# Fitting a minibinder to a bacterial peptidase domain

The binder covers a surface where a helix lies beside strands and loops, offering exposed hydrophobic side chains with charged ones nearby. This surface belongs to a bacterial Peptidase M15A C-terminal domain-containing protein.

Target sequence: MGNLSAHFSREEFACPCGCGLCEPKKELVDLLEEMRKTLGAPVRINSGLRCEAHNQAVGGKDSSAHLCGEAADVSAEGGEKLFSAARAGFLAGAKRIGIGKNFVHVDVSGALPSPRLWTY

Starting binder: MSKKEDVFDFLYALFLELDEDMSEKVKKDGKISKDDFEDMMDGKMDEFDDGFDEFFKDDDDDEDDAEDAKEFFKKLFKAIAEFMYDELNS

Folding the sequences together gives this model.
Amino acid sequence: MGNLSAHFSREEFACPCGCGLCEPKKELVDLLEEMRKTLGAPVRINSGLRCEAHNQAVGGKDSSAHLCGEAADVSAEGGEKLFSAARAGFLAGAKRIGIGKNFVHVDVSGALPSPRLWTY
Amino acid sequence: MSKKEDVFDFLYALFLELDEDMSEKVKKDGKISKDDFEDMMDGKMDEFDDGFDEFFKDDDDDEDDAEDAKEFFKKLFKAIAEFMYDELNS
Repeated sequence: MGNLSAHFSREEFACPCGCGLCEPKKELVDLLEEMRKTLGAPVRINSGLRCEAHNQAVGGKDSSAHLCGEAADVSAEGGEKLFSAARAGFLAGAKRIGIGKNFVHVDVSGALPSPRLWTY
Repeated sequence: MSKKEDVFDFLYALFLELDEDMSEKVKKDGKISKDDFEDMMDGKMDEFDDGFDEFFKDDDDDEDDAEDAKEFFKKLFKAIAEFMYDELNS
């Protein structure tokens, strides 16, 4: 049992700079719980909350969703895991999905262009 | 079970077939030419086109949504397949 939900805790979403940002939106946590259910396996969060300085340092362009706790980058190594994670995100209701080489970005942003699928 | 979930299961089955076909080609020939990859991809996309229409043939109110969904699924499949092709031939 995590401190945000059955499988997720604030520490998993923490901005790496140490600024203290670590509270994702409930809607995002609910999405990730549905994804975990579909995948049948633990979901590793590579990136959650980002402060503005960290977001700039990593070259984030659509990361206003990460700035607001509305996005997560889910680890997915290899084509099978990329497909499975994207499928899980879509079925869980993510409208915005980004495909990276080893991760899938999902977000619940209401303010950004939607629906959208892109590659990095 | 939603139509979207059924379509994903079908697409995933096609993805697994493509992965196996590419892996066997690499095992036999050491690599996959771009032309061979595109032929394999086109074959899977033809199968998807045929199967997708069956999922939505009785739903007249969703024609525009169905076409948008079809393009989304094809774009997703192609994007991931291209990452796999690059990985297998790197």

The 90-residue binder meets it with helices 1 and 3. All structures and changes in binding here come from computation, not experiment. Each trial alters the incumbent, the best design so far, and residues belong to the binder unless assigned to the target.

## Trial 1

What does F83Q do to a ring that rests on target I99 and G100? It is predicted to be neutral, and the incumbent stays. The variant cannot be placed reliably, so whether glutamine replaces those contacts is unknown.

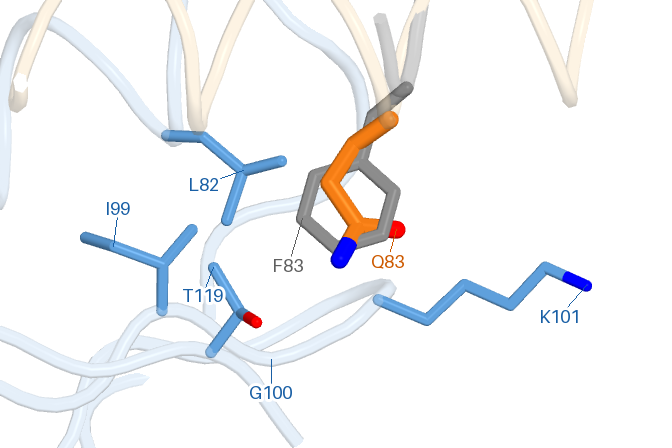
F83Q near target I99 and G100, with the old side chain gray, the new one orange and target residues blue. In every panel, a dashed line is a polar contact in that particular model; the text goes by what most predictions agree on, which may be fewer bonds.

## Trial 2

How do K4I and Y12F fare? K4 touches target F90, while Y12 hydrogen-bonds to target E80 and leans on target F83. The pair ranks higher and is adopted. I4 keeps its partner, and F12 touches both of its own without the hydrogen bond. Greater hydrophobicity may suit this face, though neither substitution is isolated.

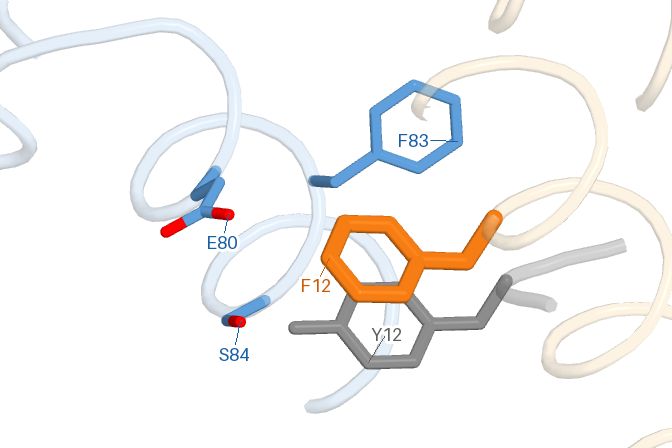
Y12F beside target E80 and F83.

## Trial 3

What follows from I4T and E5D, which replace residues against target F90 and L91, respectively? The variant ranks lower. T4 only grazes target L91, and D5 forms a salt bridge with target R87. F73 gains target F90, but L11 loses target F83. The charge pair apparently cannot repay the lost packing.

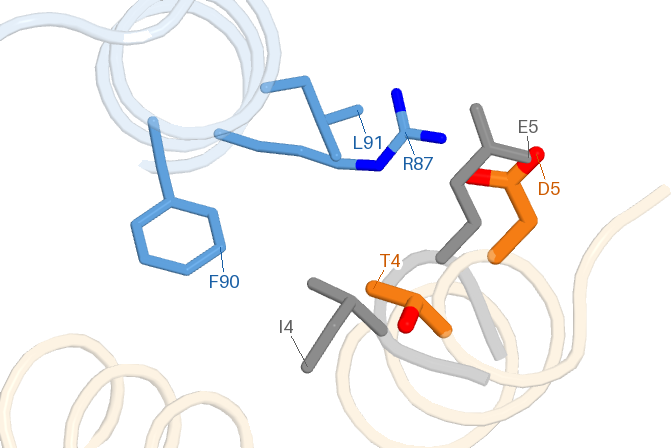
I4T and E5D near target R87, F90 and L91.

## Trial 4

Do E5Q and D9N matter, when E5 touches target L91 and D9 brushes target R87? Together they are expected to hurt. No dependable pose emerges, but removing negative charge near the target's arginine is a possible cause.

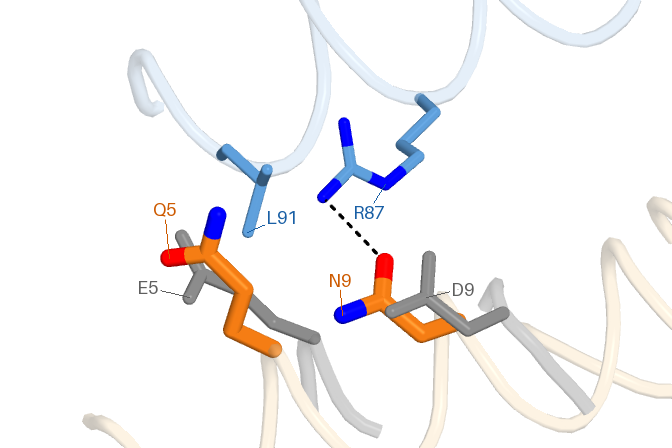
E5Q and D9N near target R87 and L91.

## Trial 5

What about L11G and K75F, with L11 against target F83 and K75 just reaching target L117? This is a better predicted binder and becomes the incumbent. G11 has no lasting contact, while F75 spreads over target L117, W118 and T119. Elsewhere, A69, F72 and F73 gain target F90, A86 and F83, respectively, and I4 loses target F90. Covering the strand with a ring plausibly contributes, though the substitutions are tested only together.

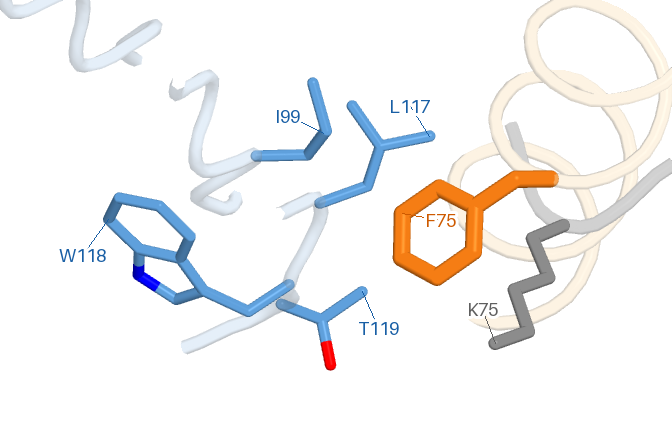
K75F beside target L117, W118 and T119.

## Trial 6

How are F75Y and F83N received? F75 covers target L117 through T119, and F83 covers target I99 through K101. The pair ranks worse. Y75 keeps its partners, but N83 only skims target G100 and K101. Lost coverage may matter, yet F83Q was neutral earlier, so the added hydroxyl could also be responsible.

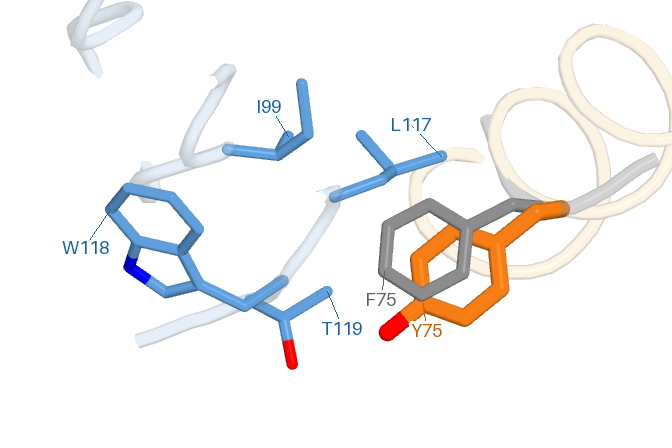
F75Y beside target L117, W118 and T119.

## Trial 7

What happens when F73N removes a ring lying against target F83? The substitution is predicted to be beneficial and is kept. N73 hardly reaches that residue, while L16 gains contact with target E80. Perhaps the smaller side chain lets the helices settle differently; the contacts alone do not explain the gain.

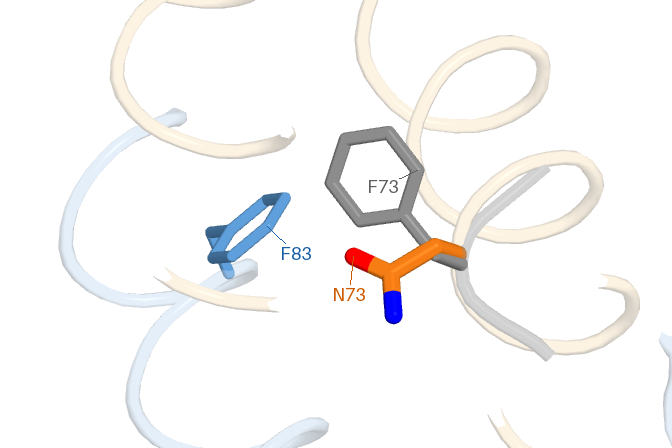
F73N beside target F83.

## Trial 8

Where do F15L and F83Y lead, given F15 against target G79 and F83 along target I99 through K101? The variant ranks better and takes over. L15 meets target F83, while Y83 keeps the ring contacts and hydrogen-bonds to the backbone of target I99. Either the leucine's fit or the new bond could account for this.

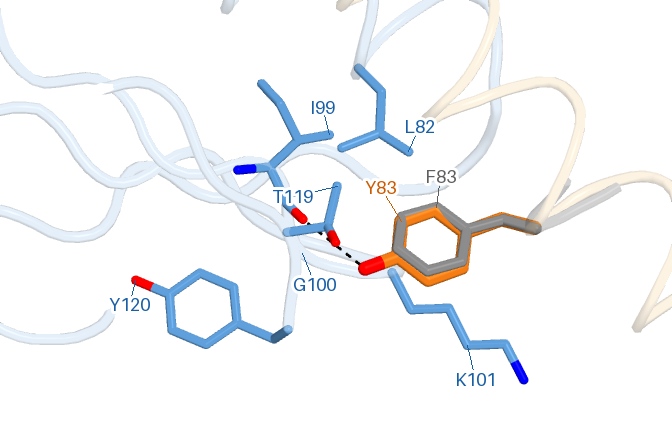
F83Y near target I99, G100 and K101.

## Trial 9

What comes of L16I and L76M? L16 touches target E80, and L76 nestles among target F83, A86 and I99. The result is a poorer predicted binder. I16 keeps its partner and M84 gains target G79, but M76 and A79 both lose target I99. Branched leucine may fill this hollow better than flexible methionine.

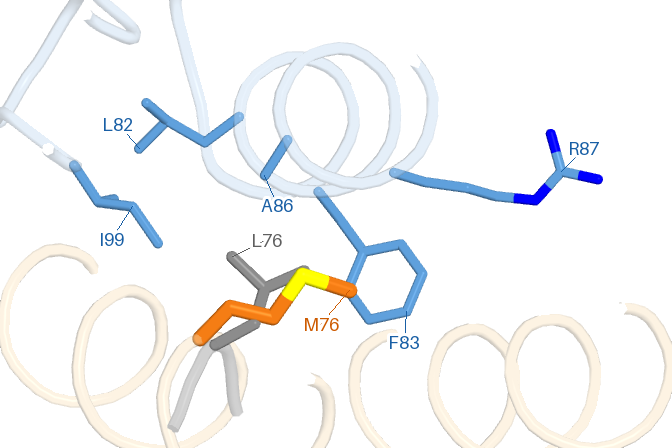
L76M among target F83, A86 and I99.

## Trial 10

What is the effect of I4L, E5Q, F72H and L76A? I4 and E5 graze target L91 and R87, respectively. F72 contacts target A86, F90, I97 and L117, and L76 contacts target F83, A86 and I99. The variant ranks far lower, and its placement is uncertain. A polar ring and a tiny alanine probably leave the hydrophobic center poorly filled, though blame cannot be apportioned.

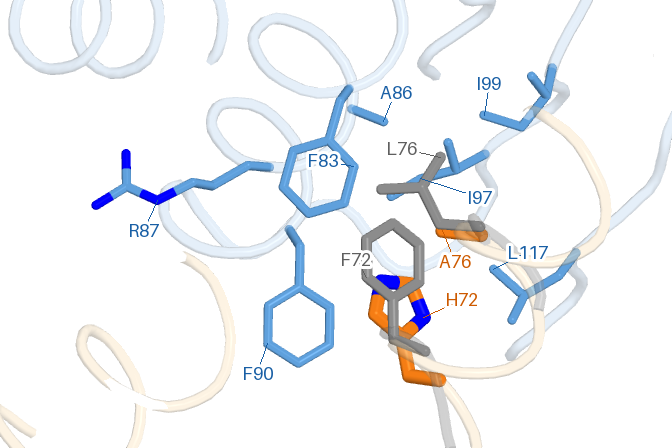
F72H and L76A near target F83, A86, F90 and I99, with the variant laid onto the earlier design's pose.

## Trial 11

How do F12I and A69P compare with F12 against target E80 and F83, and A69 against target F90? They are predicted to be strongly deleterious. Both positions keep their partners. E67 gains a salt bridge with target K95 and Y83 a hydrogen bond to the target Y120 backbone, while F75 loses a contact it has acquired with target I99. Proline may strain helix 3, or isoleucine may fit less well than a flat ring.

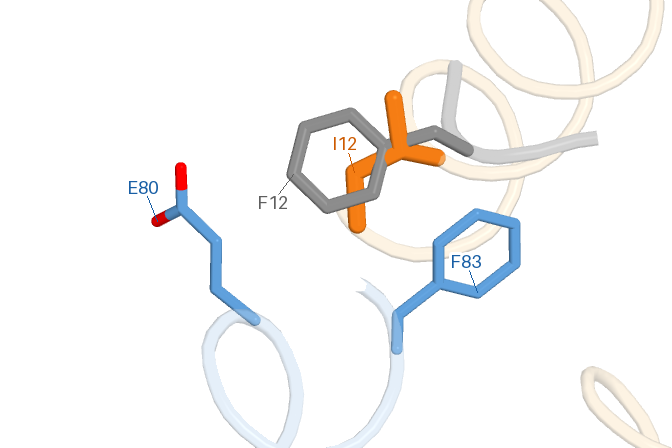
F12I beside target E80 and F83.

## Trial 12

What do F8Y and F12H bring? F8 lies among target F83, R87 and F90, and F12 touches target E80 and F83. The pair ranks much worse. Y8 keeps its partners, but H12 and L16 lose target E80, and A69 loses target F90. More polar rings may be costly to bury here.

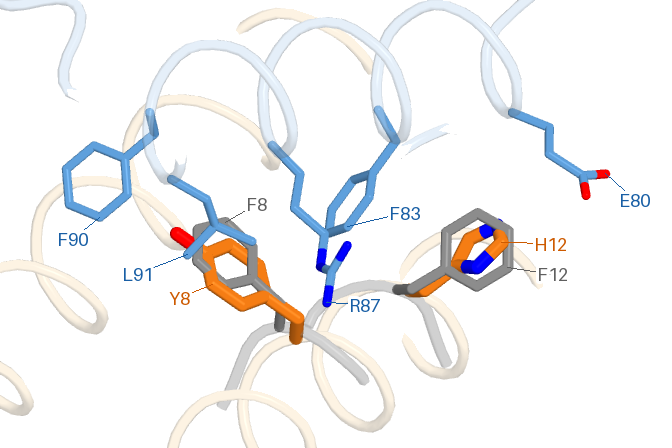
F8Y and F12H near target E80, F83, R87 and F90.

## Trial 13

What of F8Y, L15Y, L16I and F75Y together? F8 touches target F83, R87 and F90; L15, target F83; L16, target E80; and F75, target I99 and L117 through T119. The set is expected to hurt greatly.

Y8 trades target F83 for L91, Y15 adds target G79, and I16 keeps its partner. Y75 loses target I99 but hydrogen-bonds to the target T119 backbone. New polar links join D9 to target R87 and Y83 to target Y120, yet these seemingly cannot offset the altered packing.

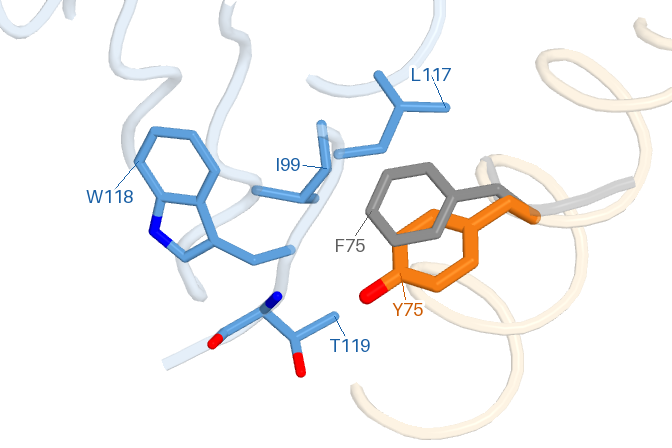
F75Y near target I99, L117 and T119.

## Trial 14

How does the combination D6M, L16K, F52V and D68Q perform? D6 and F52 have no persistent target contact, L16 touches target E80, and D68 brushes target F90. It ranks higher and becomes the incumbent. The substituted positions keep much the same contacts, while Y83 gains a hydrogen bond to the target Y120 backbone and F75 loses target I99. Lysine may complement target E80's charge, but no salt bridge appears, and the cause remains open.

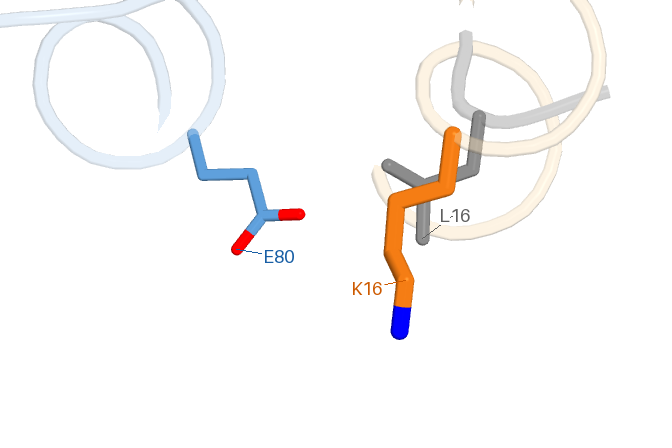
L16K beside target E80.

## Trial 15

What results from F8Y and F72M? F8 touches target F83, R87 and F90, while F72 reaches target A86, F90, I97 and L117. This is a far poorer predicted binder, despite peripheral gains including a salt bridge from D9 to target R87. Y8 keeps its partners, but M72 loses target A86 and I97. Thinner packing is a plausible cause, although F8Y also accompanies other large drops.

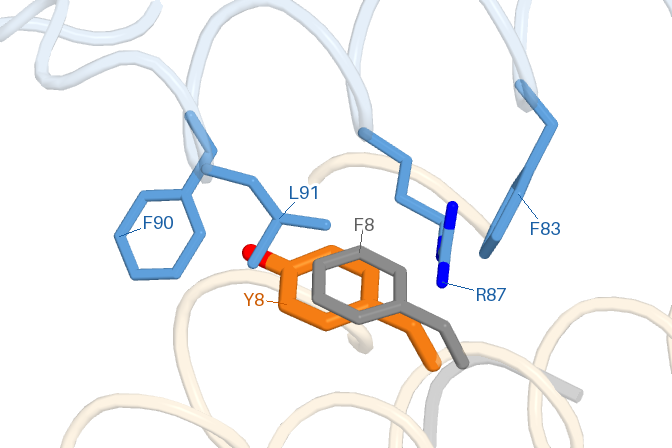
F8Y among target F83, R87 and F90.

## Trial 16

What changes with D64A and Y83F? D64 has no stable target contact, while Y83 covers target I99 through K101 and hydrogen-bonds to the backbones of target I99 and Y120. The ranking is essentially unchanged, and the incumbent stays. F83 retains the packing without those bonds, suggesting the hydroxyl adds little, unless D64A masks its loss.

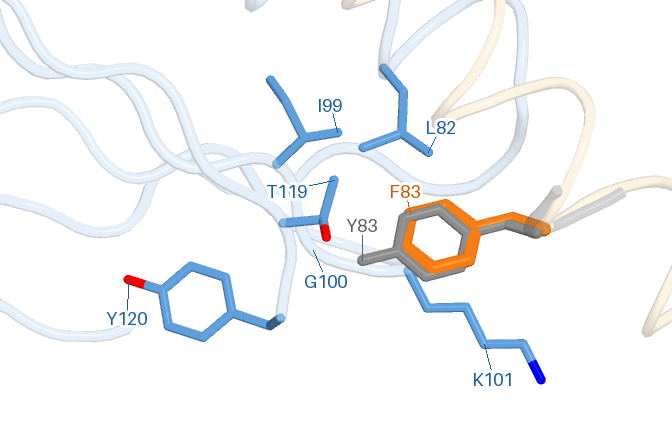
Y83F near target I99, K101 and Y120.

## Trial 17

How do L15A and I80E fare, with L15 against target F83 and I80 against target G79, L82 and F83? They rank far worse. A15 keeps its partner, but the binder's E80 retains only target G79. K16 loses target E80, while Q68 gains target F90. A carboxylate probably suits this hydrophobic patch poorly, and the smaller alanine may add to the cost.

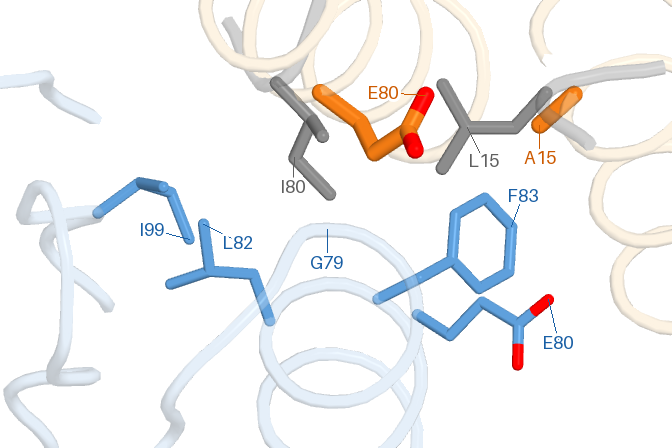
I80E and L15A near target G79, L82 and F83.

## What the target wants

The overall best is the design from trial 14, which ranks far higher than the start and has a confidently predicted interface. It carries K4I, D6M, L11G, Y12F, F15L, L16K, F52V, D68Q, F73N, K75F and F83Y.

Final binder: MSKIEMVFDFGFALLKELDEDMSEKVKKDGKISKDDFEDMMDGKMDEFDDGVDEFFKDDDDDEDDAEQAKEFNKFLFKAIAEYMYDELNS

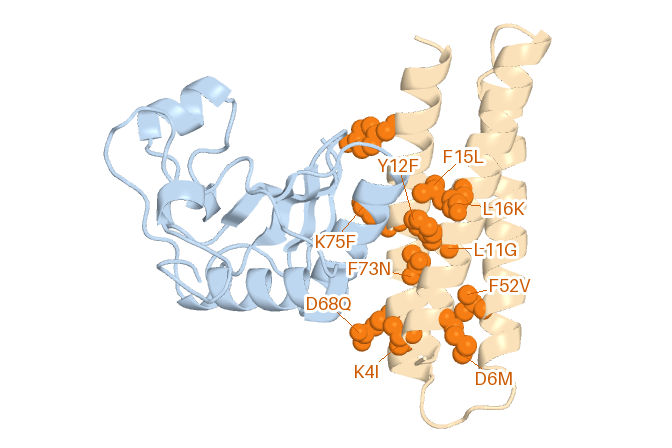
The final complex, with the target pale blue, the binder pale orange and side chains that differ from the start as orange spheres.

The predictions favor a largely hydrophobic face, though most evidence comes from combined substitutions. On helix 1, they favor phenylalanines at 8 and 12 and leucine at 15 around target F83, with lysine accepted at 16 beside target E80. On helix 3, they favor F72 against target F90 and I97, F75 along the target L117 strand, and aliphatic L76 and I80 against the target helix. A79 touches target I99, tyrosine or phenylalanine serves at 83, and asparagine is preferred to phenylalanine at 73.

The predictions discourage polar or smaller replacements at 72, 76 and 80, tyrosine at 8 or 75, proline at 69, and giving up close packing for an extra salt bridge or hydrogen bond.